Q: The target is a DUF1850 domain-containing protein: MNRSAAVALACAVSILRWAGPEPGLRIFGESGAPLTTIAVPAGFTLSFIHSINLSAVDEEFTVDETGSITLERVLYNQMSTGMPSGDEDGFAIVDGRFATMPRRRLEEIAVRVSPIPGHALGVNGSVRPLTEWAPVGGLLVLRGTKKNNGLWSTKDSPKEIDR

The starting minibinder is: MKEEKLVQHIFEVINEQAKRDKSFPKPKESDIKLVDPDTNTFEATVDGKKHKVVFDPFNLEPSGALPANVFLEDKKGKQKLFTTDFNPV

Modelled complex:
Amino acid sequence: MNRSAAVALACAVSILRWAGPEPGLRIFGESGAPLTTIAVPAGFTLSFIHSINLSAVDEEFTVDETGSITLERVLYNQMSTGMPSGDEDGFAIVDGRFATMPRRRLEEIAVRVSPIPGHALGVNGSVRPLTEWAPVGGLLVLRGTKKNNGLWSTKDSPKEIDR
Amino acid sequence: MKEEKLVQHIFEVINEQAKRDKSFPKPKESDIKLVDPDTNTFEATVDGKKHKVVFDPFNLEPSGALPANVFLEDKKGKQKLFTTDFNPV
């Protein structure tokens, strides 16, 4: 396969069938239909605005070789009821924000799109509102790609969520 | 938030996930119990099997429209996250 054919194949699989040298994040709609796959070499962030204190909450994730998603760190600006008191997993202060490091390993993330502006996916240095993929109140399901034979791909993953 | 309302909210979250994904258990509301109030950890029991649920609200104010993390165990024991600004009316 020459370089032109290899590039064309990579472009063609970016939406529905995807393979590459970097971890990918798959996004599915509520029906289980695949919507897109995005390379996430530095992981990804889910962000929302806390409607009471009007400050950002950022949740940072990575994708491992099995396609599992790990919640690595949560950043928030204000201590409130239900927030950590400094004795939980990896609690710290980072640039004036509170941080916890839950390190929860997940098979998937199901996110219902908030009516409050600022519910967004942070990938590759960009902030993309979740409404790019679903309307307010819609459900998105996030899963990682698996690595096989040096490539991350959707090849060995289910095409749809088990219904 | 009163425990009873939180149990009702967790039941609705599990039920919503089970509608779209058969891997989730389908408990009755009465089968969901708070087992650790310090971590908001609940157990949902179905056919003698216990499934852990952790409710992690970012805001416990009565306004109710804010995102919360609900960490759920499916029938195979795999952990999944449900997150939204779910209003627990």

A: All structures and outcomes here are predictions, with no measurements behind them.

Q: What does T84Q do in the binder's fifth strand?

A: It ranks far worse than the start. Thr84 rests against target Arg112, whereas Gln84 finds no steady partner. The binder shifts, and its Arg20 loses a salt bridge to target Glu108.

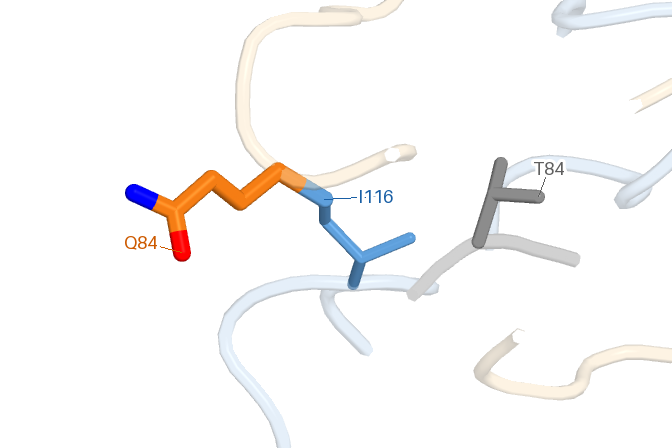
T84Q, with the old side chain in gray, the new in orange and target Ile116 in blue. In every panel, a dashed line is a polar contact in that particular model; only those that persist from model to model count as bonds in the text.

Q: And N59M, in the third strand?

A: Predicted binding is improved, making this mutant the running best. Asn59 lies against target His50, while Met59 reaches Phe48 and Val57, a hydrophobic patch that probably suits its nonpolar side chain. Binder Phe58 moves from target Phe48 to Val74 and Tyr76.

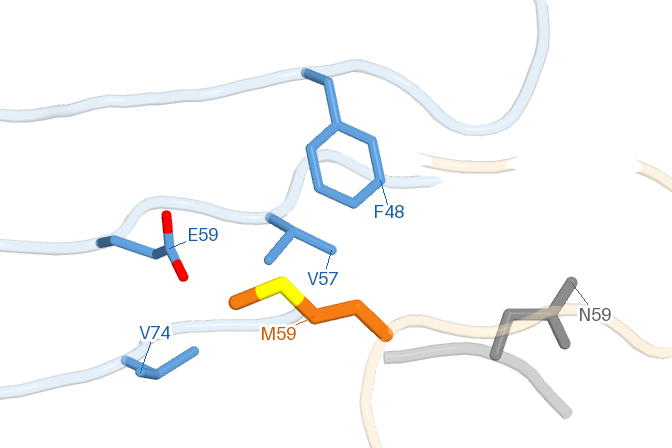
N59M beside target Phe48, Val57, Glu59 and Val74.

Q: With Met59 kept, what about L60P?

A: It is predicted to be strongly deleterious. Leu60 has no steady target contact, and Pro60 only grazes target Thr81. Proline may distort the strand, since neighboring Met59 loses target Phe48.

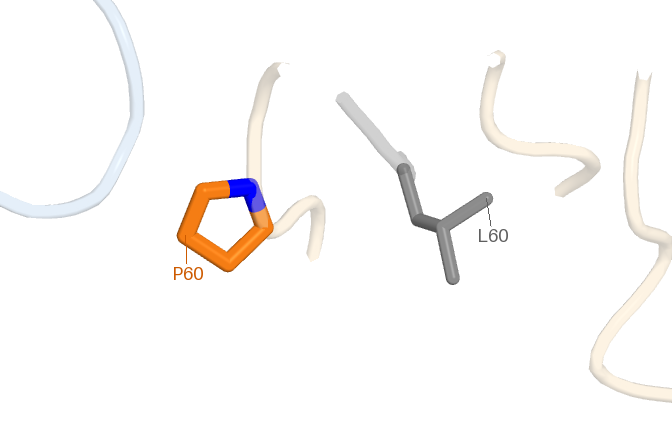
L60P, with no target residue near enough to draw.

Q: How do M59E, E61K, L81E and T83S fare together?

A: Predicted binding is greatly reduced, and no reliable complex emerges. Met59 had covered target Phe48 and Val57, and Leu81 target Leu106 and Ile109. Burying charges there is probably costly, though no single replacement can be blamed.

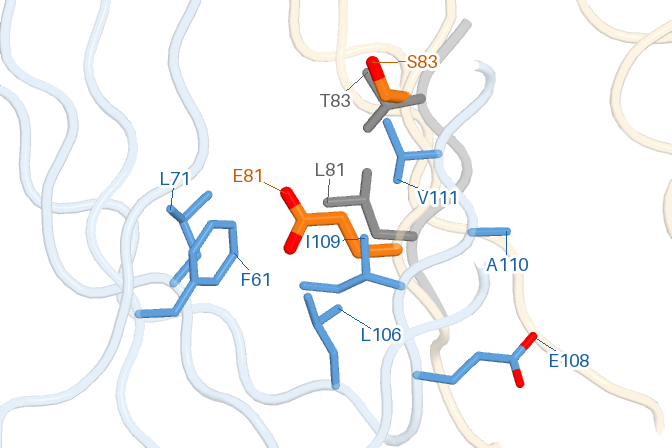
L81E and T83S near target Phe61, Leu106, Ile109 and Val111.

Q: What about F82E, in the fifth strand?

A: This mutant ranks far worse and cannot be placed confidently. Phe82 lies on target Ala110 and Leu139, nonpolar partners that presumably offer a carboxylate little in return for shedding water.

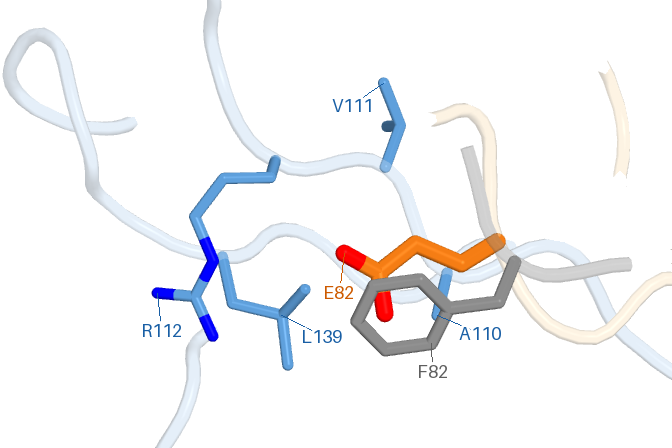
F82E beside target Ala110, Arg112 and Leu139.

Q: And P67M, in the fourth strand?

A: It is predicted to be strongly deleterious. Pro67 sits against target Phe48 and Ile116, and with methionine the binder's placement becomes uncertain. The contacts do not explain why.

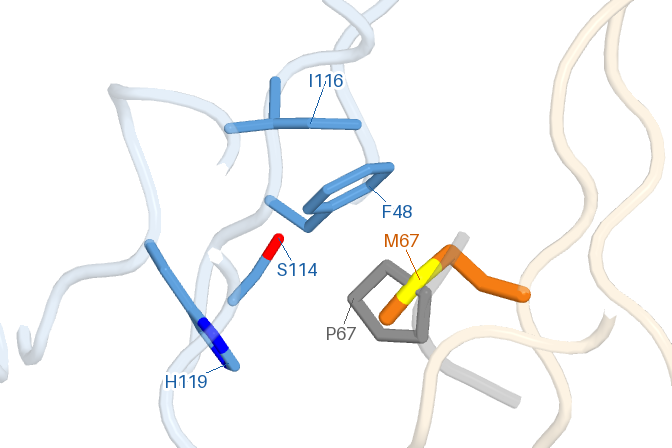
P67M near target Phe48, Ile116 and His119.

Q: What happens with H9I, F58L, K78L and D85I?

A: Predicted binding is sharply reduced, with no dependable pose. In the running best, Phe58 touches target Val74, Tyr76 and Met83, Lys78 touches target Glu107, and Asp85 hydrogen-bonds to target Ser114; His9 has no steady partner. The replacements' effects cannot be separated.

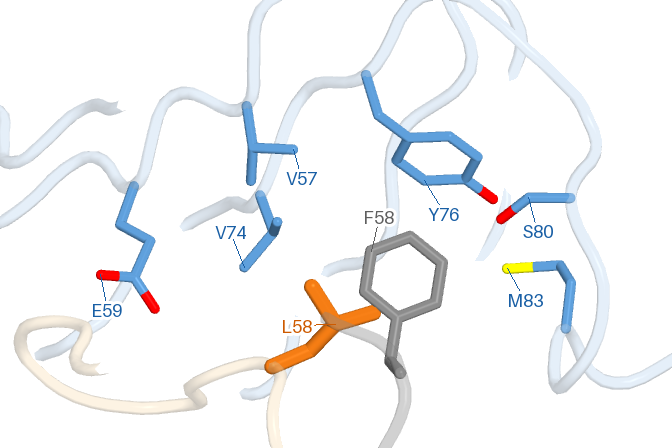
F58L among target Val57, Val74, Tyr76 and Met83.

Q: How does Q79Y do in the fifth strand?

A: It ranks far worse, leaving the docking uncertain. Gln79 touches target Leu106 and pairs its backbone with target Glu107. A bulky ring may not fit beside that pairing.

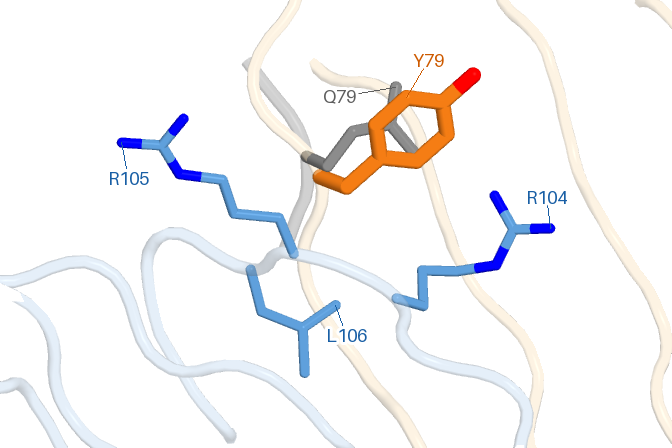
Q79Y beside target Arg104, Arg105 and Leu106.

Q: And L81P, further along?

A: Predicted binding is greatly reduced, and no convincing complex forms. The Leu81 backbone hydrogen-bonds to target Glu108 and Ala110. Proline lacks the amide hydrogen needed for full pairing, which likely disrupts the joined strands.

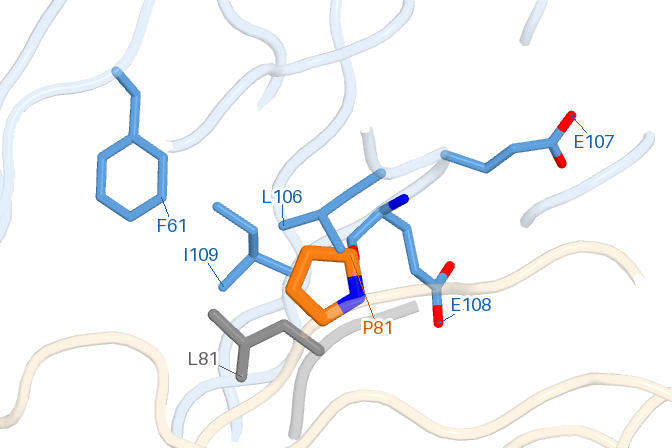
L81P near target Leu106, Glu108 and Ile109.

Q: What about D21I, K76M, Q79K and L81N?

A: The combination is predicted to be strongly deleterious, without a trustworthy pose. Loop residue Asp21 had been near like-charged target Glu108, and Lys76 had no steady contact. Asn81 may fill leucine's place poorly, or Lys79 may repel target Arg104, but neither is isolated.

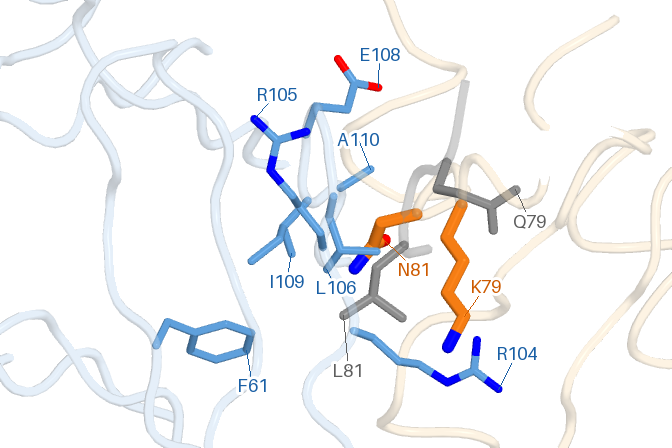
L81N and Q79K near target Arg104, Leu106 and Ile109.

Q: What about F58L, P67L, L81Q and T83Q?

A: These are predicted to be beneficial together, and all join Met59 in the running best. Gln81 keeps leucine's contacts with target Leu106 and Ile109 and adds a hydrogen bond to target Glu59. Gln83 keeps threonine's contact with target Val111 and adds hydrogen bonds to target Glu59 and His119. Both preserve the backbone pairing.

Leu58 moves onto target Val57 and Glu59, while Leu67 retains target Phe48 but not Ile116. Glutamine's reach to polar partners plausibly helps, though the credit belongs to the set.

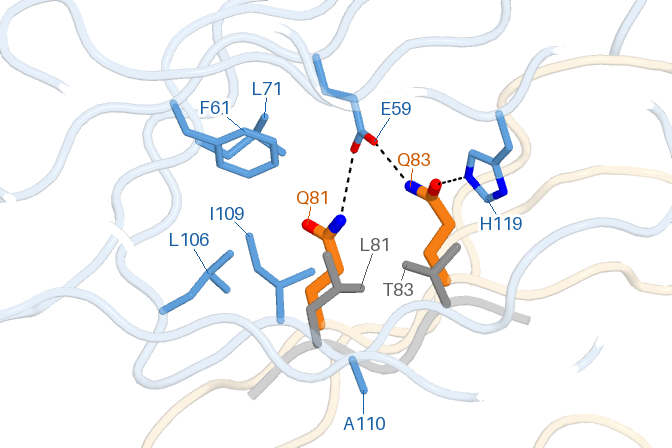
L81Q and T83Q near target Glu59, Leu106, Ile109 and His119.

Q: From there, what do D56Y, L58F, K78S and Q79R do?

A: The mutant ranks far worse. Tyr56 gains a hydrogen bond to target Asp87, and Phe58 reaches target Phe48. Arg79 exchanges glutamine's hydrogen bond to target Arg104 for a salt bridge to target Glu107, which Ser78 scarcely reaches. However, Arg79 also approaches positively charged target Arg105, the binder shifts, and Met59 loses target Phe48. These costs may outweigh the new contacts.

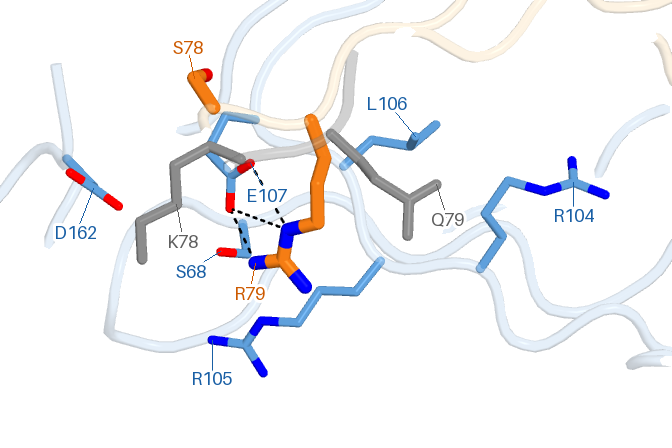
Q79R and K78S beside target Arg104, Arg105 and Glu107.

Q: How about F71Q, in the fourth strand?

A: Predicted binding is essentially unchanged, so Phe71 stays. Its ring contacts the target's Leu71, Arg104 and Leu106. Glutamine gives up both leucines but hydrogen-bonds to that arginine, perhaps an even trade.

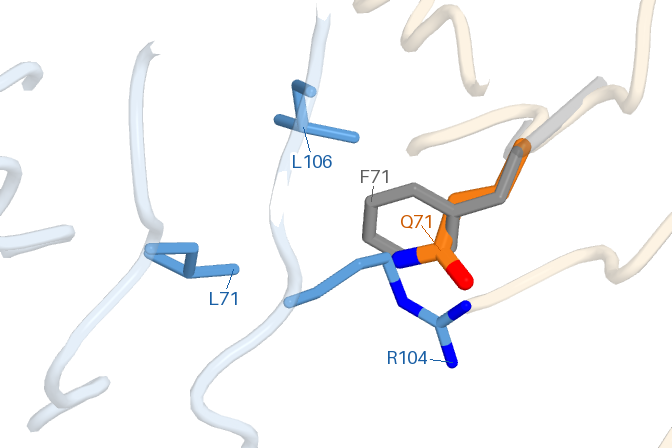
F71Q beside target Leu71, Arg104 and Leu106.

Q: And F71D?

A: It ranks worse, despite a salt bridge to target Arg104. Aspartate also loses both leucines, and its charge may be harder to accommodate beside them than a neutral amide.

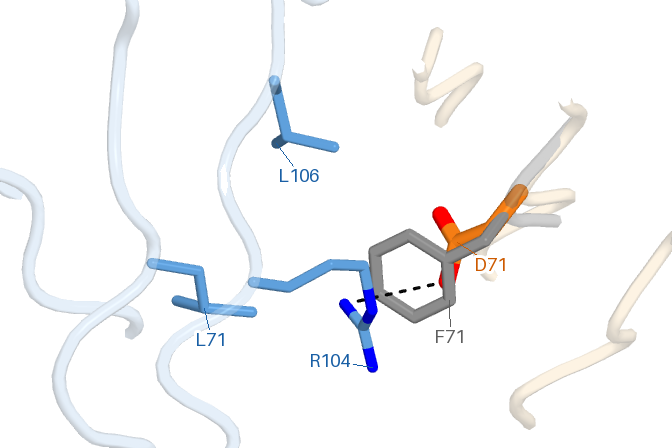
F71D beside target Leu71, Arg104 and Leu106.

Q: What does Q81H do?

A: Predicted binding is reduced. Histidine still touches target Leu106 and Ile109, but loses the side-chain hydrogen bond to Glu59 and the backbone one to Glu108. A rigid ring may fit this site less well than a flexible chain.

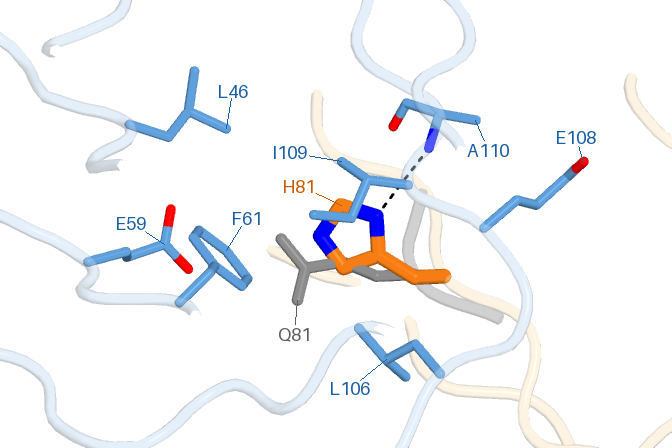
Q81H among target Glu59, Leu106, Glu108 and Ile109.

Q: And N69S, in the fourth strand?

A: It is predicted to be neutral and is not kept. Serine preserves asparagine's hydrogen bond to target Glu59, so either small polar group seems adequate.

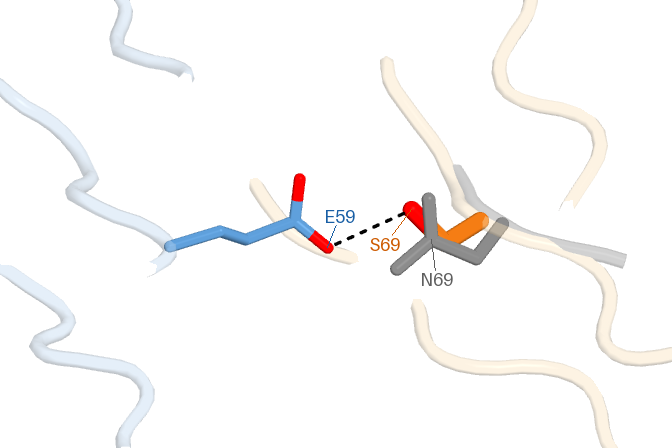
N69S beside target Glu59.

Q: How do L60F, F71L, Q81R and F82L fare?

A: They rank about level with the running best, which stands. Arg81 turns the hydrogen bond with target Glu59 into a salt bridge and keeps the backbone pairing, but loses target Ile109. Binder Leu71 and Leu82 retain only target Arg104 and Ala110, respectively, and position 60 remains peripheral. Gains and losses may cancel.

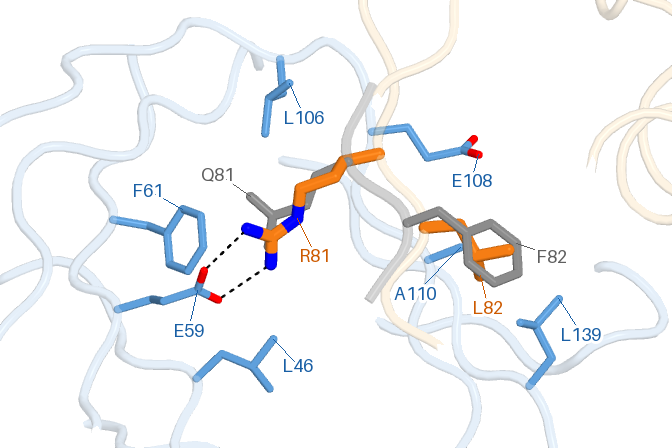
Q81R and F82L near target Glu59, Leu106, Ala110 and Leu139.

Q: What about D85F, in the fifth strand?

A: Predicted binding is about unchanged, and Asp85 stays. Phenylalanine still touches target Ser114 without aspartate's hydrogen bond. Binder Glu61 bonds to that serine instead, possibly compensating.

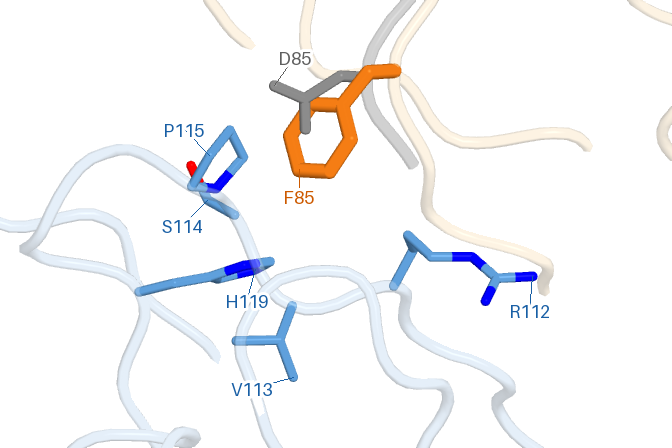
D85F near target Arg112, Ser114 and Pro115.

Q: Which design is best overall?

A: The one carrying F58L, N59M, P67L, L81Q and T83Q, which ranks far better than the start and has a confidently predicted interface: MKEEKLVQHIFEVINEQAKRDKSFPKPKESDIKLVDPDTNTFEATVDGKKHKVVFDPLMLEPSGALLANVFLEDKKGKQKQFQTDFNPV

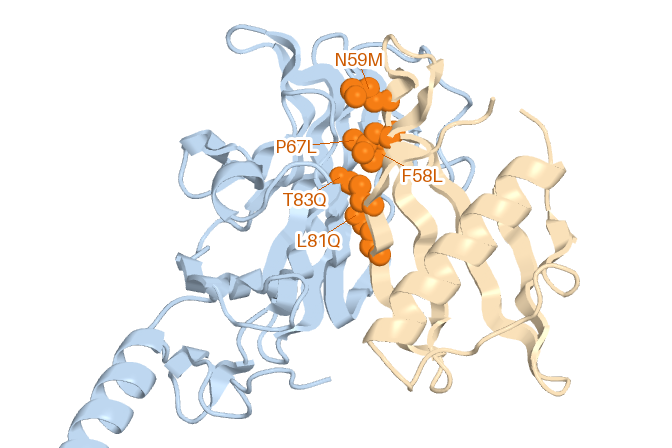
The final complex, with the target pale blue, the binder pale orange and side chains differing from the start as orange spheres.

Q: What does this target want from a binder?

A: The predictions favor a strand whose positions 79, 81 and 83 pair with the target backbone from Glu107 to Arg112. Glutamine suits all three, reaching target Arg104 from 79, Glu59 from 81, and Glu59 and His119 from 83. A small polar residue at binder position 69 also serves target Glu59.

Around these, they favor nonpolar side chains at binder positions 58, 59 and 67 over target Phe48 and Val57, and at 82 against target Ala110 and Leu139. Shape seems to matter too, since methionine at 67 fares badly. Binder Glu16 and Arg20 supply salt bridges to target Arg112 and Glu108. Position 71 accepts phenylalanine or glutamine, and 85 aspartate or phenylalanine.

The predictions disfavor proline at 60 or 81, acidic residues at 71 or 82, tyrosine at 79, histidine at 81, and glutamine in place of Thr84.